Engineer: What stands out on this target, a PqqD family protein from Runella, is a pair of neighbouring tyrosines on one strand. Here are the sequences.
Target sequence: MDISPTQKFKLSSNQVSSSLDNETIILNHDAGVYYGLDEVGTLVWEQLQQNPATVEELTKVIVEEFDIDESTCENDIKALLKELMDEKLVEPVY
Starting minibinder, 82 residues: RKRRRARIYRVDPIREGGEIRAEAYPSDDDLDEEEEERLRAFAAFFTQFFRENPGALLEPGSEEQIARMSEFYREFLARLRQ

A model of the two together, with the target as the first chain:
Amino acid sequence: MDISPTQKFKLSSNQVSSSLDNETIILNHDAGVYYGLDEVGTLVWEQLQQNPATVEELTKVIVEEFDIDESTCENDIKALLKELMDEKLVEPVY
Amino acid sequence: RKRRRARIYRVDPIREGGEIRAEAYPSDDDLDEEEEERLRAFAAFFTQFFRENPGALLEPGSEEQIARMSEFYREFLARLRQ
């Protein structure tokens, strides 16, 4: 799936999560599968908990907090979103 | 620094000879030492969680089970920081 700069994403409703010390644990309660997120993934997840966001919006937040160049960060966020969608933890907003 | 950041780790329970452990994915050769330590910490946390909460293996997690896991995770991380 190609991700456009204006496509917003939101957390799906079939999960619960808890974050502590810049790490996140997630349960997809429909599938019964557990996940963990690293520091960068945690910040992405926390931003989506506040409101739907685009890759561009997420990238701006991440580059302000981590020493990652913008284009690398954008690609990493796209890859994370694709993985999260594959696991049905994130959905596009239309 | 050239390795990918922002990664999701899937955690699977594994039964071997009546014992339960957790294995976290992806596990590949591209992870640096810090990322490998994080992977091992997730696996260790979930191994202990599943052993203490066998109901988590048989049913999808409830909000109560997630709260227990989050509390245990918080304590585990605090011990690692000591």
What does the starting design do around that pair?

Analyst: The pair is Y34 and Y35. The binder's first strand lies alongside: its V11 pairs backbone to backbone with target Y34, and its Y9 does the same with target G36. Binder helix residues F46, F50 and M69 also pack on Y34. Around this greasy centre the target is acidic, and binder R4 and R5 form salt bridges with its E83 and E39. All of this, poses and binding outcomes alike, is model prediction, not experimental finding.

Engineer: The starting design is the first baseline, and every swap is on the binder. Take two helix swaps, F46S and M69E. How would you characterise the binding outcome?

Analyst: Impaired binding, by prediction, so the baseline stays. F46 and M69 both pack on target I25 and Y34. S46 has no steady contact, and E69 only grazes L27 and H29. A small polar side chain and a charged one probably suit this oily patch poorly. The pose also shifts, so the blame can't be divided.

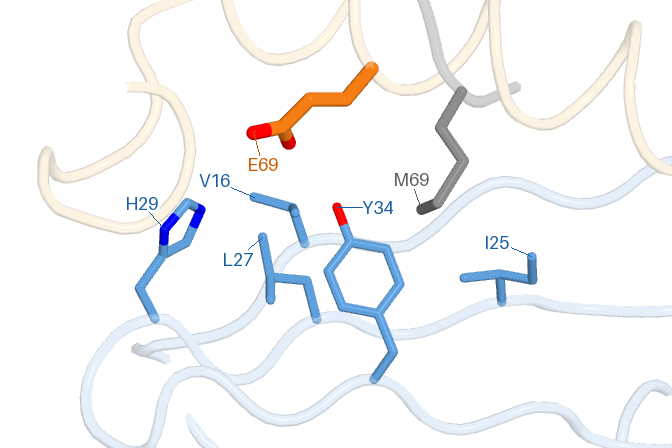
M69E, with the old side chain in gray, the new one in orange and target residues, including I25 and Y34, in blue. In every panel, a dashed line is a polar contact in that particular model; the text goes by what most predictions agree on, which may be fewer bonds.

Engineer: Next, three loop swaps: R4E, R5V and A6I. Would they leave the binder binding any differently from the baseline?

Analyst: Yes, more weakly, the model predicts; the baseline stays. The salt bridges from R4 to target E83 and from R5 to E39 both vanish, leaving E4 and V5 with only light touches. I6 packs on V40, D76, I77 and L80, but the backbone H-bond from position 6 to D38 is gone. Losing positive charge beside an acidic surface is the likely cost.

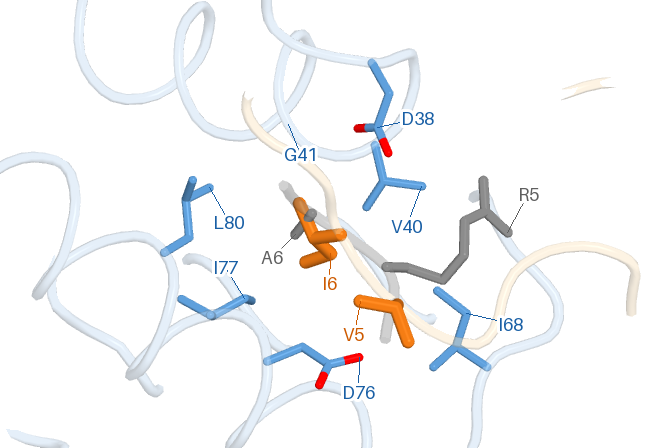
A6I and R5V, near target V40, D76 and L80.

Engineer: Now Y9E and R10N on the first strand, with R38Y on the first helix. Does this variant bind less well than the baseline?

Analyst: Yes, far less well, as predicted, and the baseline stays. Y9 pairs with and packs on target G36, R10 packs on V33 and Y35, and R38 packs on D38. For the variant, the model finds no pose worth trusting, so contacts can't say which swap does the damage.

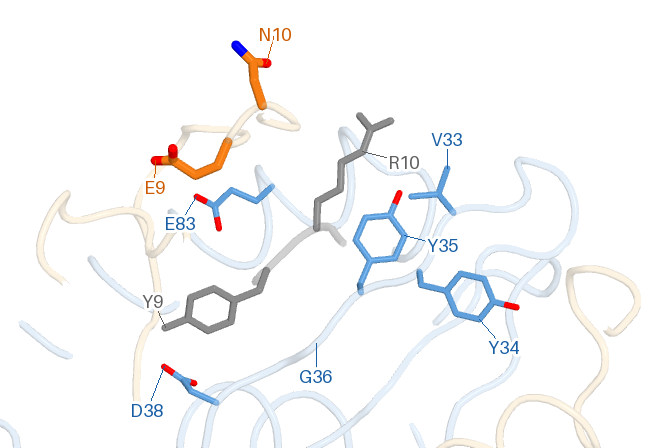
Y9E and R10N, laid onto the earlier design's pose, near target V33, Y35 and G36.

Engineer: Then A6S in the loop, F42S on the first helix and S70D on the third. Does that do anything to binding at all?

Analyst: Yes, it is predicted to weaken it, so nothing carries forward. S6 still reaches target D38 and V40, and H-bonds to the backbone of G41, but loses L80. D70 keeps the H-bond to S18. F42 packs on G36, while S42 has no steady contact. The lost aromatic surface at 42 is a plausible cause, though the swaps came together.

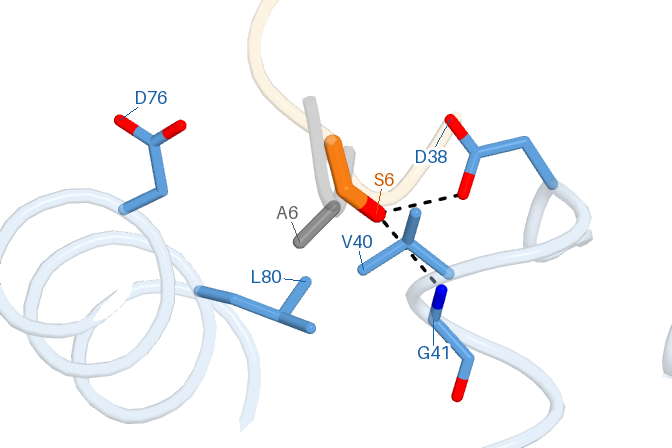
A6S, near target D38, V40, G41 and L80.

Engineer: Two loop swaps now, A6K and P60E. Characterise the binding outcome.

Analyst: Impaired binding is the prediction, and the baseline stays. K6 gains a salt bridge with target E83 but gives up the backbone H-bond to D38 and the packing on V40 and L80. P60 packs on G32; E60 holds nothing steadily. The new charge pair probably doesn't repay the lost packing.

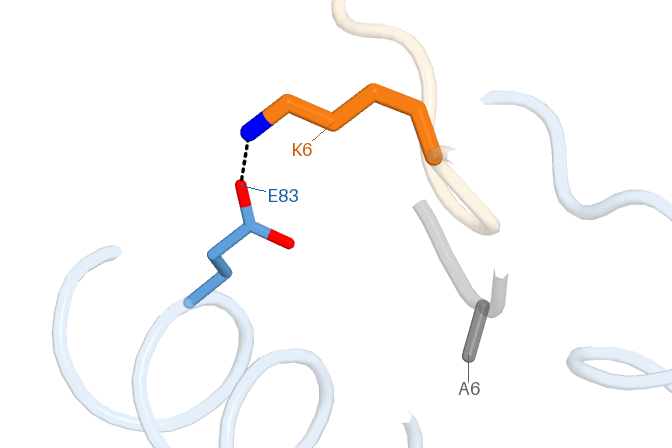
A6K, with the old binder laid onto the new pose, near target E83.

Engineer: Something gentler: G61S in a loop and I66L on the third helix. Would the binder bind any differently from the baseline?

Analyst: Yes, more weakly, by prediction; the baseline stays. S61 touches target L27 and H29 as lightly as G61 does. I66 packs on V16 and L27, whereas L66 keeps only V16. Both side chains are greasy and equal in size, so the difference may lie in shape. New salt bridges from R10 to E87 and R38 to E23 don't make up for it.

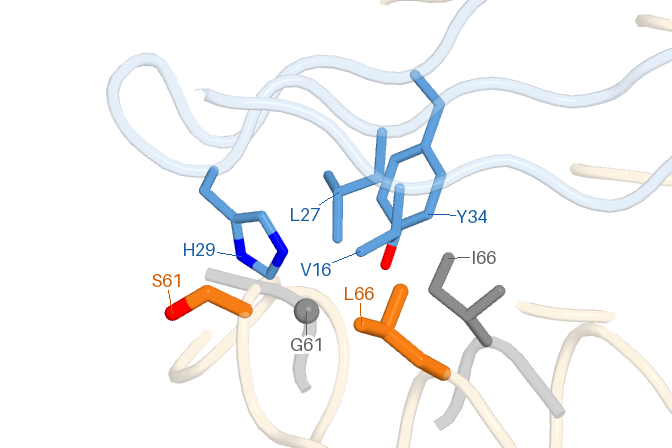
I66L and G61S, near target V16, L27 and H29.

Engineer: V11W on the first strand, with R74H on the third helix. Does this variant bind less well than the baseline?

Analyst: No, it is predicted to bind better, so both swaps carry forward. W11 keeps V11's backbone pairing and packing with target Y34. H74 keeps R74's packing on L20 and adds packing and an H-bond with D21. Elsewhere, R3 gains a salt bridge with D76, and R10 one with E87. The extra polar and charged contacts probably help, but neither swap can claim the credit alone.

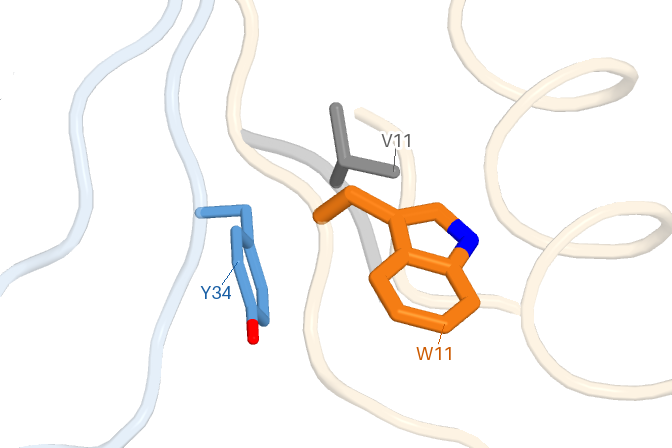
V11W, beside target Y34.

Engineer: From that new baseline: R3S in the loop, with I8T and W11V on the strand. Does this do anything to binding?

Analyst: Yes, it is predicted to weaken it greatly, so the baseline stays. R3 packs on target T72 and bridges to D76; S3 merely brushes D67 and I68. T8 H-bonds to E83 but loses Y35. V11 keeps the Y34 contacts. Losing the charge at position 3 probably contributes, though the three swaps can't be separated.

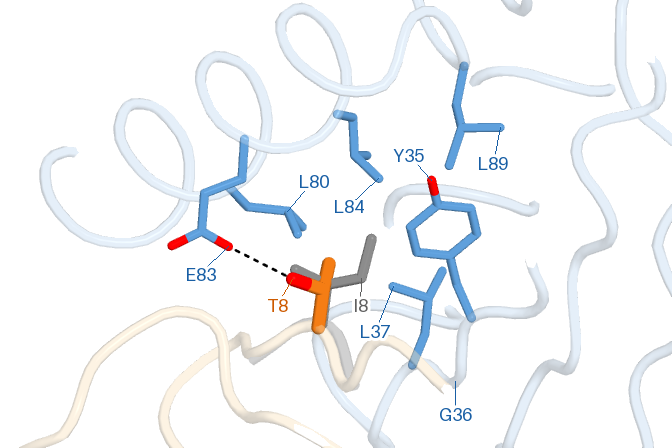
I8T, near target Y35, L37 and E83.

Engineer: R3Y in the loop, F42M on the first helix and E71I on the third. Characterise the binding outcome.

Analyst: Essentially unchanged binding, by prediction, and the baseline stays. Y3 trades the salt bridge for packing on target V40, I62, F66 and I68, plus an H-bond to D76. M42 leaves Y35 and G36 for I25. I71 touches L20 as faintly as E71 does. Gains and losses may simply cancel.

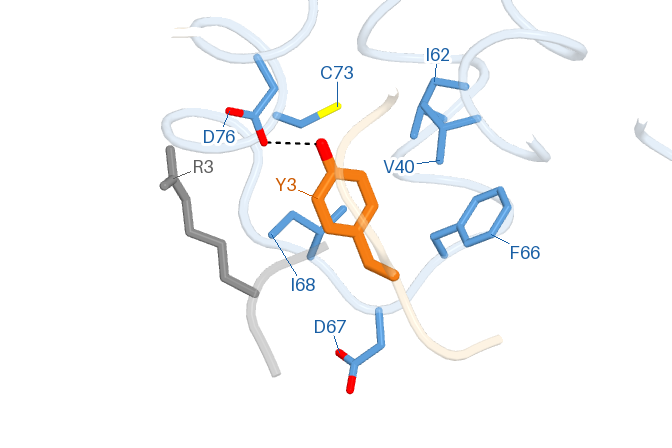
R3Y, with the old binder laid onto the new pose, near target V40, I62, F66, I68 and D76.

Engineer: Two lysines: R10K on the strand and L77K on the third helix. Would the binder bind any differently from the baseline?

Analyst: No, essentially no differently, the model predicts; the baseline stays. K10 has the same charge as R10 and keeps its packing on target V33 and Y35 and its salt bridge with E87. L77 lightly touches E23, while K77 forms a salt bridge with it. That extra charge pair brings no visible gain here.

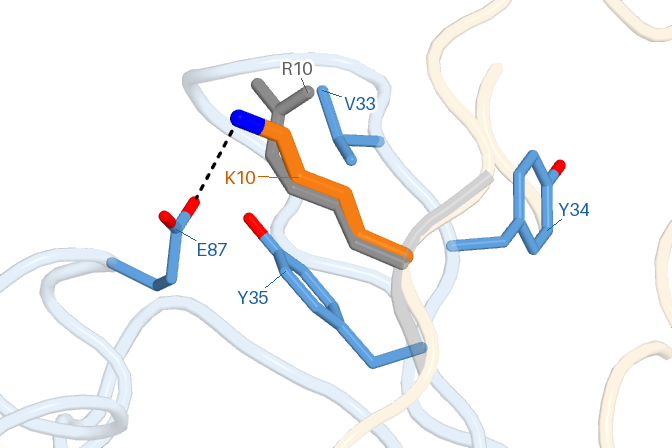
R10K, near target V33, Y35 and E87.

Engineer: W11M on the first strand and Y25H on the second. Does this variant bind less well than the baseline?

Analyst: Yes, less well, as predicted, so the baseline stays. M11 keeps the backbone pairing and packing with target Y34. Y25 packs on E83, but H25 has no steady contact, and R5's salt bridge with D76 disappears too. Those losses are the likelier explanation, since position 11 looks intact.

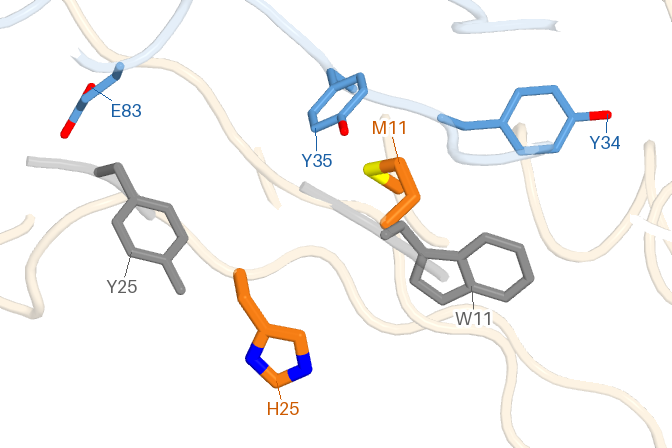
W11M and Y25H, near target Y34, Y35 and E83.

Engineer: A6P in the loop, with R7K and Y9H on the strand. Does that do anything to binding?

Analyst: Yes, a large predicted weakening; the baseline stays. A6 packs on target V40 and L80, R7 makes only light contact, and Y9 pairs with and packs on G36. Again the model offers no dependable pose, so the contacts can't explain the drop or single out a swap.

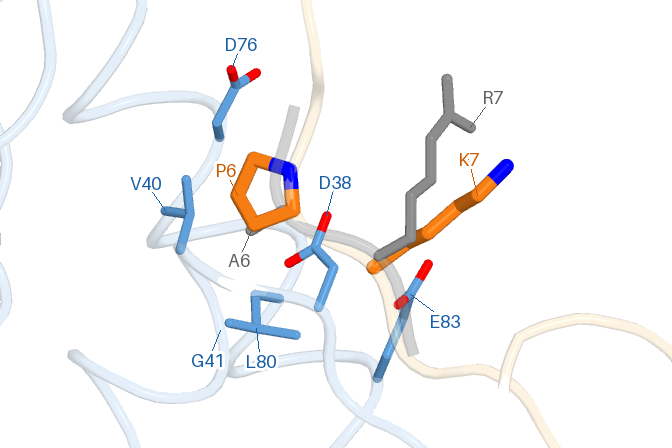
A6P and R7K, near target D38, V40 and L80.

Engineer: R5H in the loop and I66E on the third helix. Characterise the binding outcome.

Analyst: Severely impaired binding, by prediction, and the baseline stays. R5's salt bridge with target D76 is reduced to light touches by H5. I66 packs on V16, S17, S18 and L27; E66 just grazes V16. A charged side chain probably fits badly in that largely greasy spot, though the R5 loss comes with it.

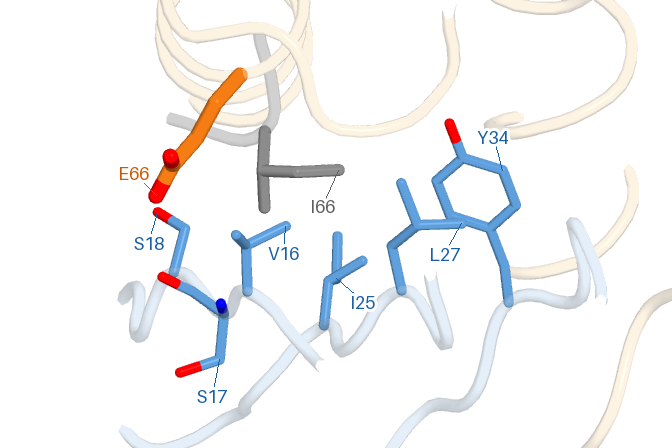
I66E, near target V16, S17, S18 and L27.

Engineer: R3Y and L77K again, now with W11I. Would the binder bind any differently from the baseline?

Analyst: Yes, more strongly, by prediction, so all three carry forward. Y3 again packs on target V40, I62, F66 and I68 and H-bonds to D76. I11 keeps the Y34 pairing and also packs on Y35. K77 packs on L20 and bridges to E23. More greasy contact probably helps. R3Y and L77K each appeared earlier in a neutral variant, but the pose shifts here, so W11I can't be given the credit.

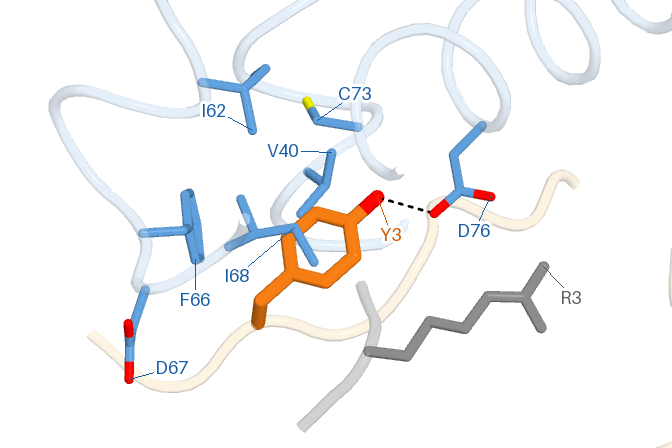
R3Y, with the old binder laid onto the new pose, near target V40, I62, F66, I68 and D76.

Engineer: From this baseline, R7L on the strand and E59I in a loop. Does the variant bind less well?

Analyst: No, it is predicted to bind better, and both swaps carry forward. L7 keeps the backbone H-bond to target D38 that R7 makes. Neither E59 nor I59 has a steady contact. The listed contacts don't explain the gain.

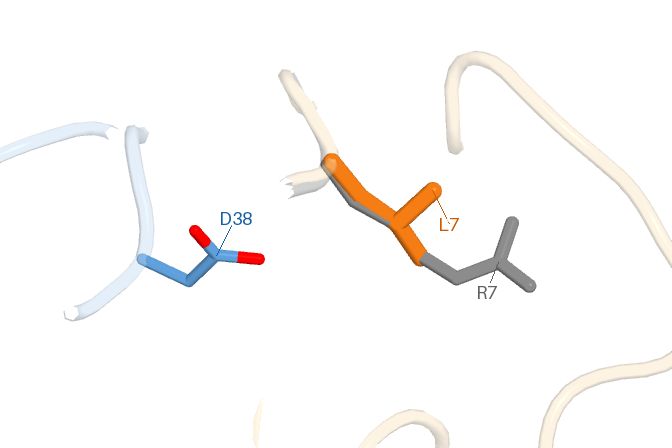
R7L, beside target D38.

Engineer: R1K in the loop, with I8L and Y9L on the strand. Does this do anything to binding?

Analyst: Yes, it is predicted to weaken it, so the baseline stays. K1 keeps the salt bridge with target E39 and adds one with E65. L8 keeps Y35 and L37 and adds E83 and L84. L9 keeps the backbone pairing with G36 but loses the packing on it. That missing aromatic surface may matter, as may the packing F45 and F49 lose on I25 and Y34.

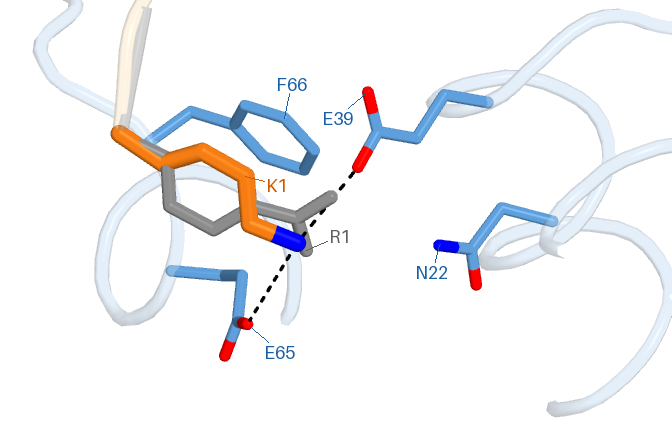
R1K, near target E39, E65 and F66.

Engineer: That was the last variant. Which design comes out on top?

Analyst: The baseline carrying R3Y, R7L, V11I, E59I, R74H and L77K. It is predicted to bind far more strongly than the starting design.
Final binder: RKYRRALIYRIDPIREGGEIRAEAYPSDDDLDEEEEERLRAFAAFFTQFFRENPGALLIPGSEEQIARMSEFYHEFKARLRQ

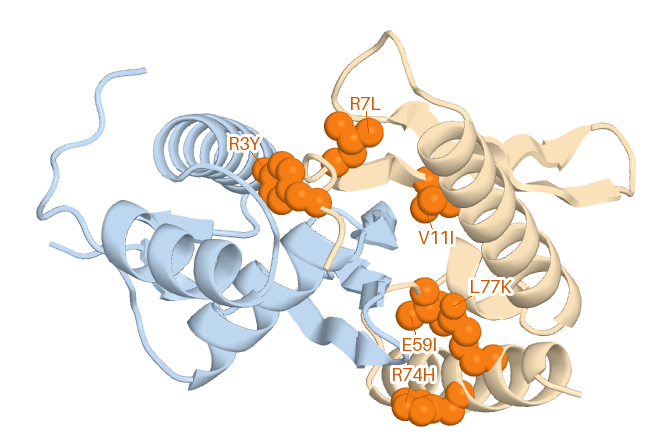
The whole final complex, target in pale blue and binder in pale orange, with side chains that differ from the start as orange spheres.

Engineer: So what does this target want from a binder?

Analyst: The predictions favor a strand laid along target Y34 to G36, with a greasy core behind it. Keep Y9: glutamate, histidine and leucine there all sit in weaker variants. At position 11, tryptophan and isoleucine appear in improved variants and methionine in a weaker one, yet all keep the Y34 pairing, so the preference is unexplained.

Keep F42, F46, I66 and M69 greasy; serine or glutamate at these positions goes with losses. F42M is tolerated, but even I66L accompanies a drop. Keep A6 small and nonpolar, since isoleucine, serine, lysine and proline all feature in weaker variants.

Near the target's acids, favor positive charge: R5 facing E39 or D76, R10 or K10 facing E87, K77 facing E23. Position 3 accepts arginine or tyrosine, but serine gives up most of its contact. Avoid acidic side chains facing the acidic rim or the greasy core. Most swaps were tested together, so these are leanings, not isolated effects.